The target is thymidylate kinase from Gammaproteobacteria, an enzyme that phosphorylates thymidine monophosphate. The binding site comprises its first strand, a neighbouring helix and the loops around them.

Target sequence: MGSNYIVIEGLEGAGKTTARDVVVETLEQLGIRNMIFTREPGGTQLAEKLRSLVLDIRSVGDEVITDKAEVLMFYAARVQLVETVIKPALAQGIWVIGDRHDLSTQAYQGGRARH

The starting design is a 75-residue minibinder: ESRLARAFRAFLLEILRAELADPLYLQKSEDERPSIRITVDREPLSGGRVRHTEVYEARLADGSIRRLRVVVEEQ

Predicted starting complex, target first:
């Protein structure tokens, strides 16, 4: 069981570009050329605005965005991307290679906010 | 080609060939859950060395999970 959806996760500089190149080369070796690339957060007008709010320094002046608010904005961006870009592409047989921002907050799952 | 890239390519080819041979391939293409997840990590070690860890996880047609973890240490 599988979908045409492949995701690469990790921090900036951890080797995601190299992994992405191997994915693309392998798909092309198998005769697959119809693919799109996404990054998260991002990939729609709404998702790019949410990216700016979460990732840009002083996006809301001196206000500190709480961890819970940040996680909700990441998920809002993902929902928009999935529903308006990824699902339609997968339904057409297009391969989707996603580059996801690593939310290292997994260590805080025991009742704390996540990213 | 690095050891990490070679191991990943072999794993990816094995999984993708099996998936493309599945007679229900088109029905599965609408699944928005990733069939393959690749996690890359880079951990600095003492003495300027670096540990690279890559985990490749594939969800197969029978619902089982194939996973490969590769670790390389370098200067």
């Amino acid at each position: 069981m599988g979908s045409n959806y492949i995701v690469i996760e990790g921090l900036e500089g951890a080797g995601k570009t190299t992994a992405r190149d191997v994915v693309v080369e392998t798909l092309e070796q198998l005769g697959i050329r119809n693919m799109i690339f996404t990054r998260e957060p991002g990939g729609t007008q709404l998702a790019e605005k949410l990216r700016s709010l979460v990732l840009d320094i002083r996006s809301v002046g001196d206000e500190v965005i709480t961890d819970k608010a940040e996680v909700l904005m990441f998920y809002a961006a993902r929902v928009q991307l999935v529903e308006t870009v990824i699902k339609p592409a997968l339904a057409q047989g297009i391969w989707v290679i996603g580059d996801r921002h690593d939310l290292s907050t997994q260590a805080y799952q025991g009742g704390r906010a996540r990213h | 080609e690095s050891r990490l890239a070679r191991a990943f390519r072999a794993f990816l080819l094995e999984i993708l060939r099996a998936e493309l041979a599945d007679p229900l391939y088109l029905q599965k293409s609408e699944d928005e859950r990733p069939s393959i997840r690749i996690t890359v990590d880079r951990e600095p070690l003492s003495g300027g060395r670096v540990r690279h860890t890559e985990v490749y996880e594939a969800r197969l047609a029978d619902g089982s999970i194939r996973r490969l973890r590769v670790v390389v240490e370098e200067q």

All structures and outcomes here come from computer modelling, so they are plausible but have not been tested. Each variant is made from the best design so far, the current lead, and compared with it.

What does S29A do to the starting design, whose loop residue Ser29 has no lasting contact with the target?

Prediction: It is expected to enhance affinity greatly, and the variant becomes the current lead. Ala29 only grazes target Gly2, too little to explain so large a gain.

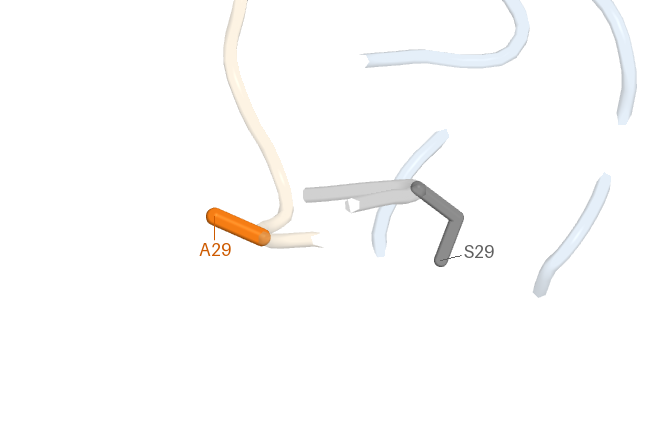
S29A, with the old side chain gray and the new one orange; target residues, blue in close-ups, are too distant to appear here. The close-ups each come from a single predicted structure, whose polar contacts are dashed; the description keeps to bonds found in a majority of the models.

What about K28A, where the binder's neighbouring Lys28 rests against target Gly2?

Prediction: This change is predicted to be very harmful. Ala28 loses the contact and the binder shifts, suggesting that lysine helps hold the loop in place.

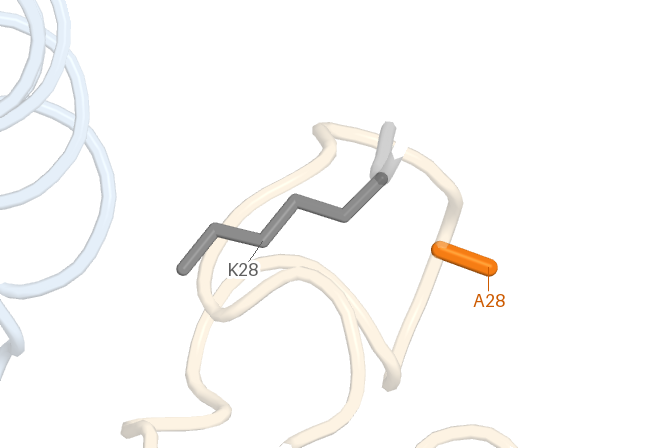
K28A, with the old binder overlaid on the new pose.

Binder Pro34, in the same loop, lies against target Tyr5 and Val7. How does P34W fare?

Prediction: It is expected to reduce affinity sharply. Trp34 keeps Val7 but loses Tyr5, and the binder moves. The large ring probably cannot fit this close to the target strand.

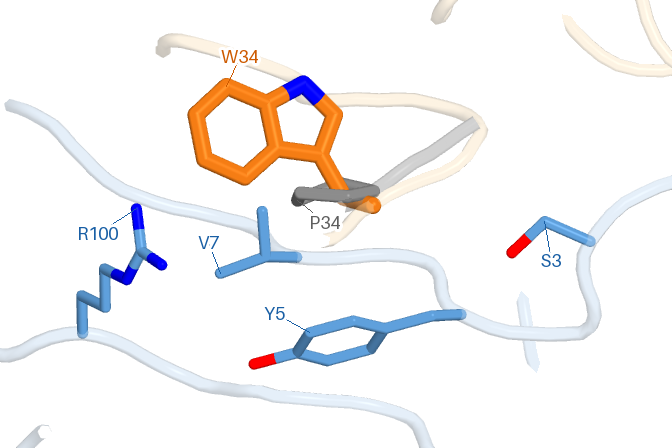
P34W with target Ser3, Tyr5, Val7 and Arg100.

Leu12, on the binder's first helix, meets target Val22, Val23 and Thr26. What follows from L12K?

Prediction: The change is predicted to be harmful. Lys12 still reaches both valines but not Thr26. Its hydrocarbon stem can partly replace leucine, but its charge likely suits this largely nonpolar patch poorly.

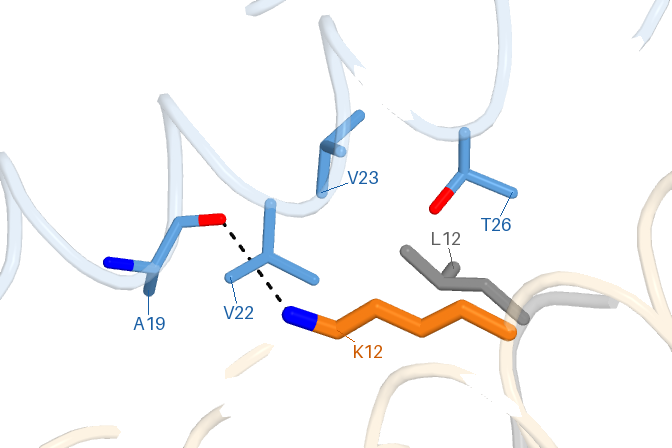
L12K with target Ala19, Val22, Val23 and Thr26.

What if K28E reverses the charge of the binder lysine resting on target Gly2?

Prediction: A large reduction in affinity is expected. Glu28 hardly reaches Gly2, and binder Leu20 leaves target Leu30. Together with K28A, this suggests that lysine's reach or positive charge matters.

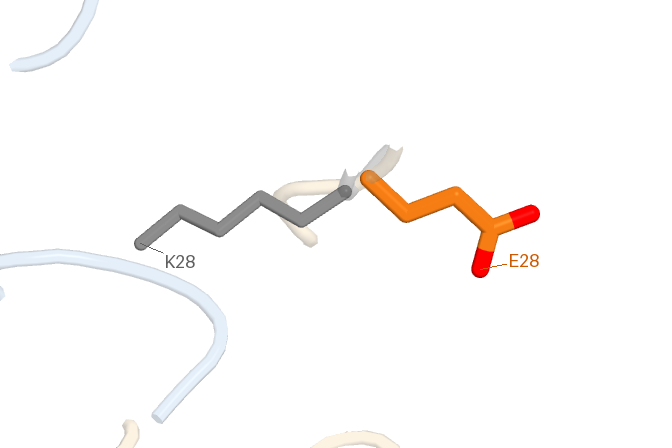
K28E, with the old binder overlaid on the new pose.

How do L12S, K28Y and P34F fare together? The original residues touch the target's helix, Gly2 and first strand, respectively.

Prediction: The combination is predicted to be very harmful. The binder cannot be placed reliably, so its new contacts are unknown. All three positions were sensitive in earlier variants, and no one change can be blamed.

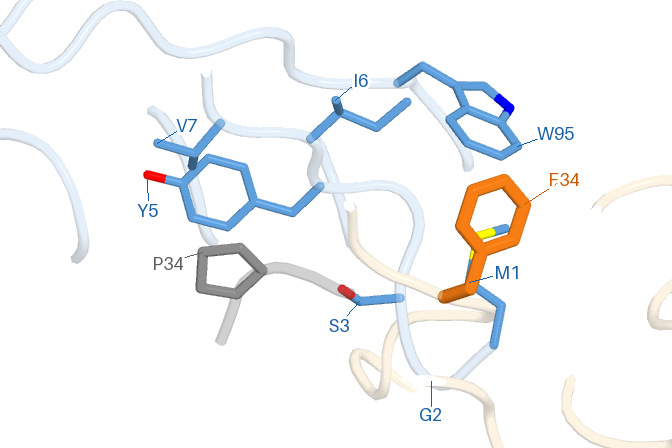
P34F overlaid on the earlier pose, with target residues including Tyr5, Ile6, Val7 and Trp95.

Binder Ile38 sits in a strand, forming backbone hydrogen bonds with target Val7 and Glu9 and leaning on Ile8. What does I38H do?

Prediction: It is expected to reduce affinity greatly. The binder shifts, and His38 keeps the Glu9 bond but trades Val7 and Ile8 for target Gly15 and Lys16. A branched, nonpolar side chain probably keeps the paired strands aligned better than a polar ring does.

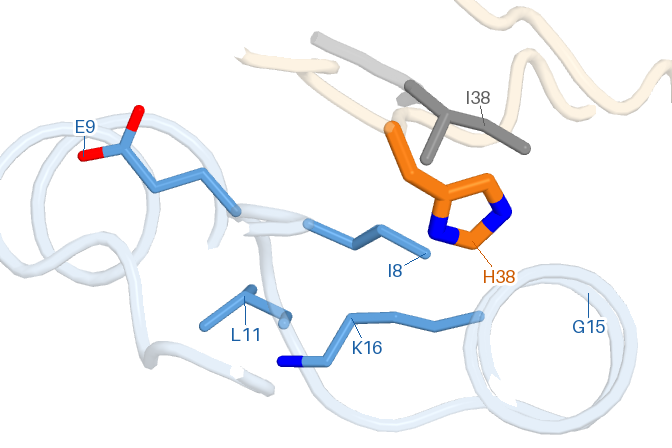
I38H with target Ile8, Glu9, Leu11, Gly15 and Lys16.

What about E19W, Y25N and S35H? Binder helix residue Glu19 grazes target Met1. In the binder's loop, Tyr25 hydrogen-bonds to target Asn4, and Ser35 to the backbone of target Ser3 and Tyr5.

Prediction: Together they are predicted to be very harmful. His35 keeps those backbone bonds, but Trp19 and Asn25 make no stable contact. Losing the Asn4 bond may contribute, though the variant does not isolate it.

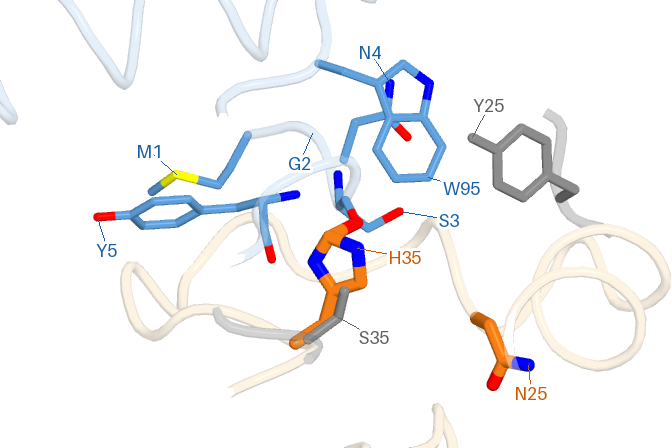
S35H and Y25N with target residues including Ser3, Asn4 and Tyr5.

What comes of Q27A, given that binder loop residue Gln27 has no consistent target partner?

Prediction: The change is expected to enhance affinity and joins the current lead. Ala27 just brushes target Ser3, while binder Arg9 and Tyr56 gain contacts with target Glu25 and Val22, respectively. The benefit may be indirect, arising from how the loop settles.

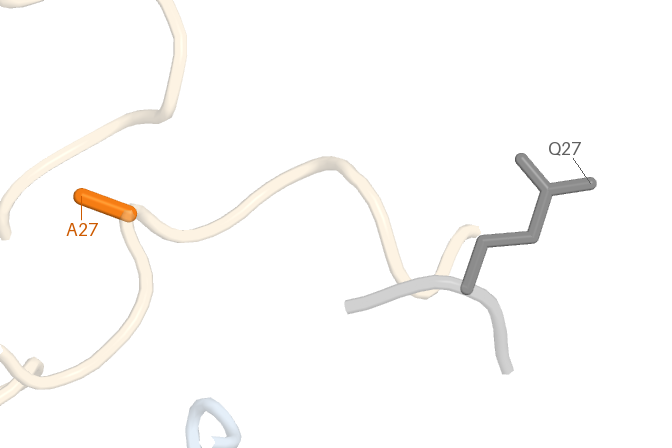
Q27A, with the old binder overlaid on the new pose.

How do F8L, R17S and E32G fare? On the binder helix, Phe8 grazes target Val22 and Arg17 rests on target Leu30. Binder loop residue Glu32 contacts target Tyr75 and Arg78, hydrogen-bonding to Tyr75 and, through its backbone, to target Arg100.

Prediction: The set is predicted to be helpful, and all three changes are carried forward. Leu8 nestles against target Ala19 and Val22, Ser17 nearly lets go of Leu30, and Gly32 keeps only the Arg100 bond. Leucine may fit the target helix better than phenylalanine, but the credit cannot be assigned to one change.

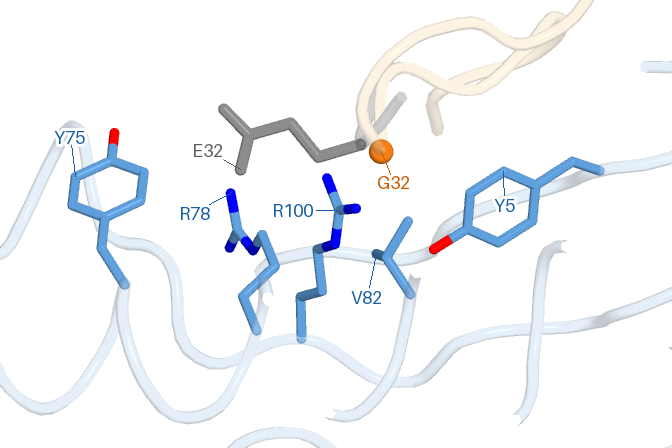
E32G with target Tyr5, Tyr75, Arg78, Val82 and Arg100.

What does L12K do in this lead, where binder Leu12 still meets target Val22, Val23 and Thr26?

Prediction: Here it is expected to reduce affinity greatly. Lys12 retains only a faint contact with Val22, and binder Leu8 and Leu13 lose packing too. The charge seems to unsettle the whole nonpolar face of the helix.

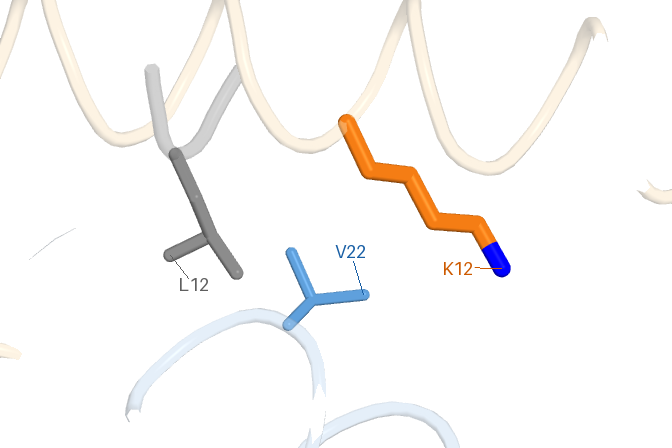
L12K with target Val22.

Binder Asp31 sits in the loop without a stable target contact. What happens with D31E?

Prediction: It is predicted to be harmless, with no clear gain, so the current lead stays. Glu31 keeps the same charge and merely skims target Met1 and Lys87.

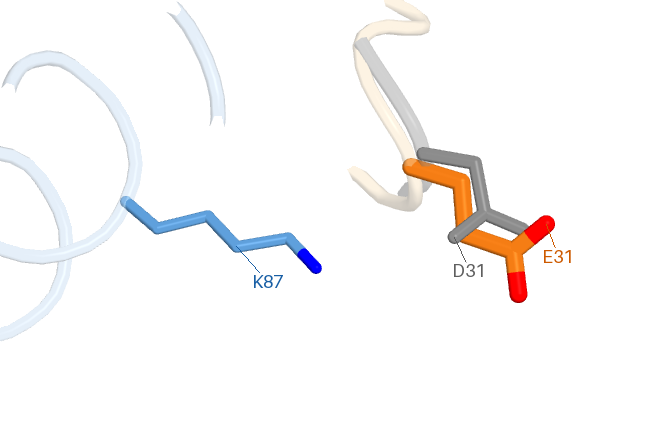
D31E with target Lys87.

What about E30D, P34A and D41L? Binder Glu30, in the loop, and Asp41, in the strand, lightly touch target Met1 and Ala14, respectively, while Pro34 lies on target Tyr5, Ile6 and Val7.

Prediction: Affinity is expected to stay about the same, and the changes are not kept. Asp30 loses its contact, Leu41 still grazes Ala14, and Ala34 retains proline's partners. Compactness therefore seems more important at position 34 than the proline ring.

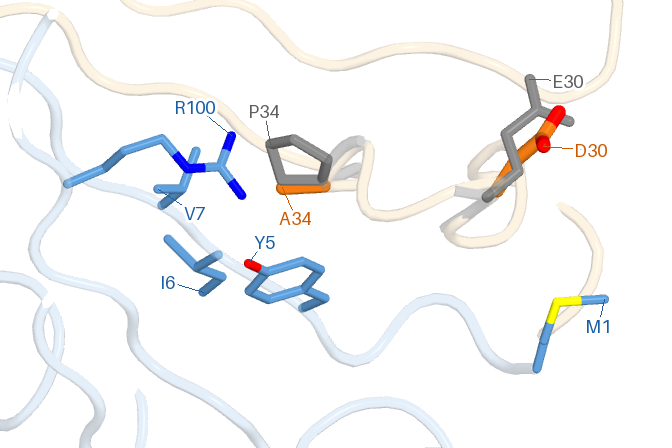
P34A and E30D with target Met1, Tyr5, Ile6, Val7 and Arg100.

What follows from L12E, L13Y and V40R? Binder Leu12 and Leu13 together cover target Val22, Val23, Thr26 and Leu30. Binder strand residue Val40 bonds to the backbone of target Glu9 and rests against Ala14, Gly15 and Lys16.

Prediction: This variant is predicted to be very harmful. No dependable arrangement of the complex emerges. Added charge and bulk may disrupt both the helix and strand contacts, but the effects cannot be separated.

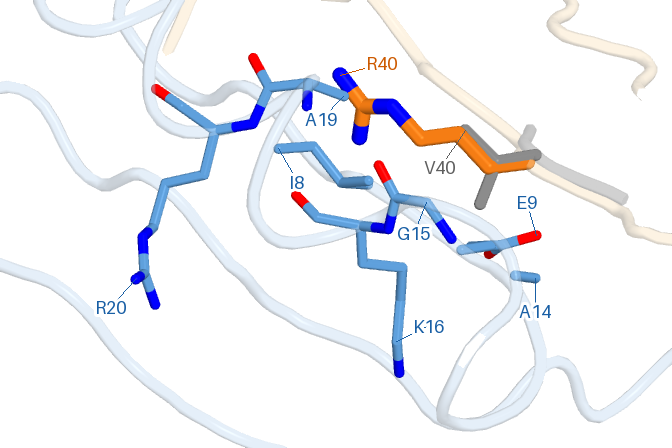
V40R overlaid on the earlier pose, with target residues including Glu9, Ala14, Gly15 and Lys16.

Binder strand residue Thr39 makes only slight contact with target Glu9. What does T39V do?

Prediction: The change is predicted to be harmless, though no better, and is not carried forward. Val39 touches Glu9 just as lightly, suggesting that threonine's hydroxyl adds little.

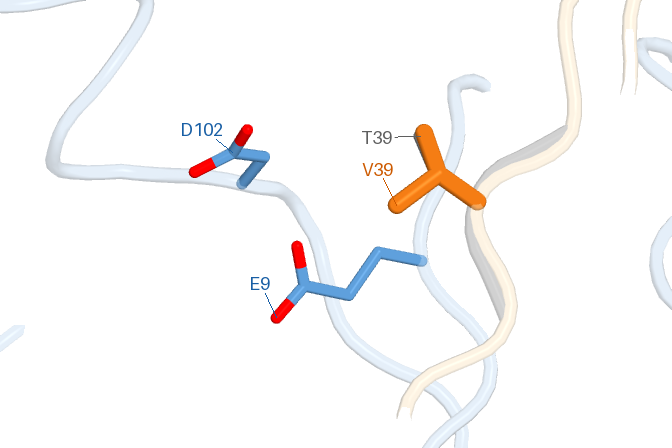
T39V with target Glu9 and Asp102.

How do L12G, L13R and R33F fare? The two binder leucines lie along the target helix, and binder loop residue Arg33 brushes target Tyr5.

Prediction: They are expected to reduce affinity sharply. Gly12 scarcely reaches target Val22, Arg13 trades its packing for a salt bridge with target Glu25, and Phe33 still only brushes Tyr5. Binder Leu8 loses its packing as well. The salt bridge probably cannot repay the lost nonpolar contacts, though no change is isolated.

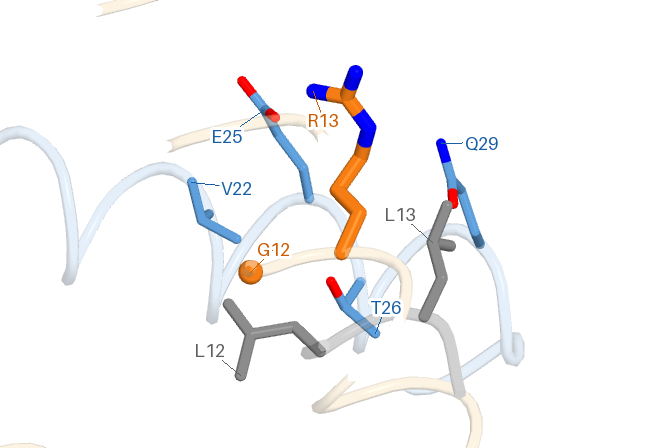
L13R and L12G with target Val22, Glu25, Thr26 and Gln29.

The best design overall carries F8L, R17S, Q27A, S29A and E32G. Its interface is modelled with confidence, and its affinity is expected to be much higher than the starting design's.

Final sequence: ESRLARALRAFLLEILSAELADPLYLAKAEDGRPSIRITVDREPLSGGRVRHTEVYEARLADGSIRRLRVVVEEQ

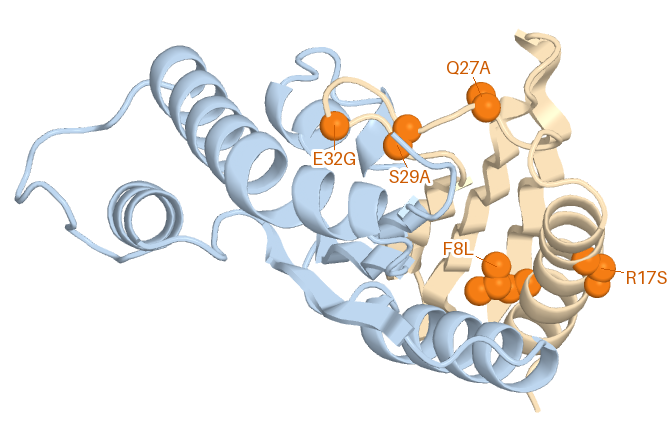
The final complex, with the target pale blue, the binder pale orange and side chains that differ from the start as orange spheres.

What does this target want from a binder?

The predictions favor a nonpolar helix face, with binder leucines at 8, 12, 13, 16 and 20 covering the target from Ala19 to Ile32, plus Trp95. Binder Arg9 adds a salt bridge to target Glu25. They also favor a strand whose backbone pairs with target Tyr5, Val7 and Glu9, carrying branched, nonpolar side chains at binder positions 36, 38 and 40.

In the binder's connecting loop, they favor lysine at 28, alanines at 27 and 29, and a compact proline or alanine at 34. Positions 31 and 39 tolerate conservative changes. The predictions argue against charge at 12, histidine at 38, a bulky ring at 34 and replacing Lys28. Very small residues at 12 also look risky, though they appear only alongside other changes.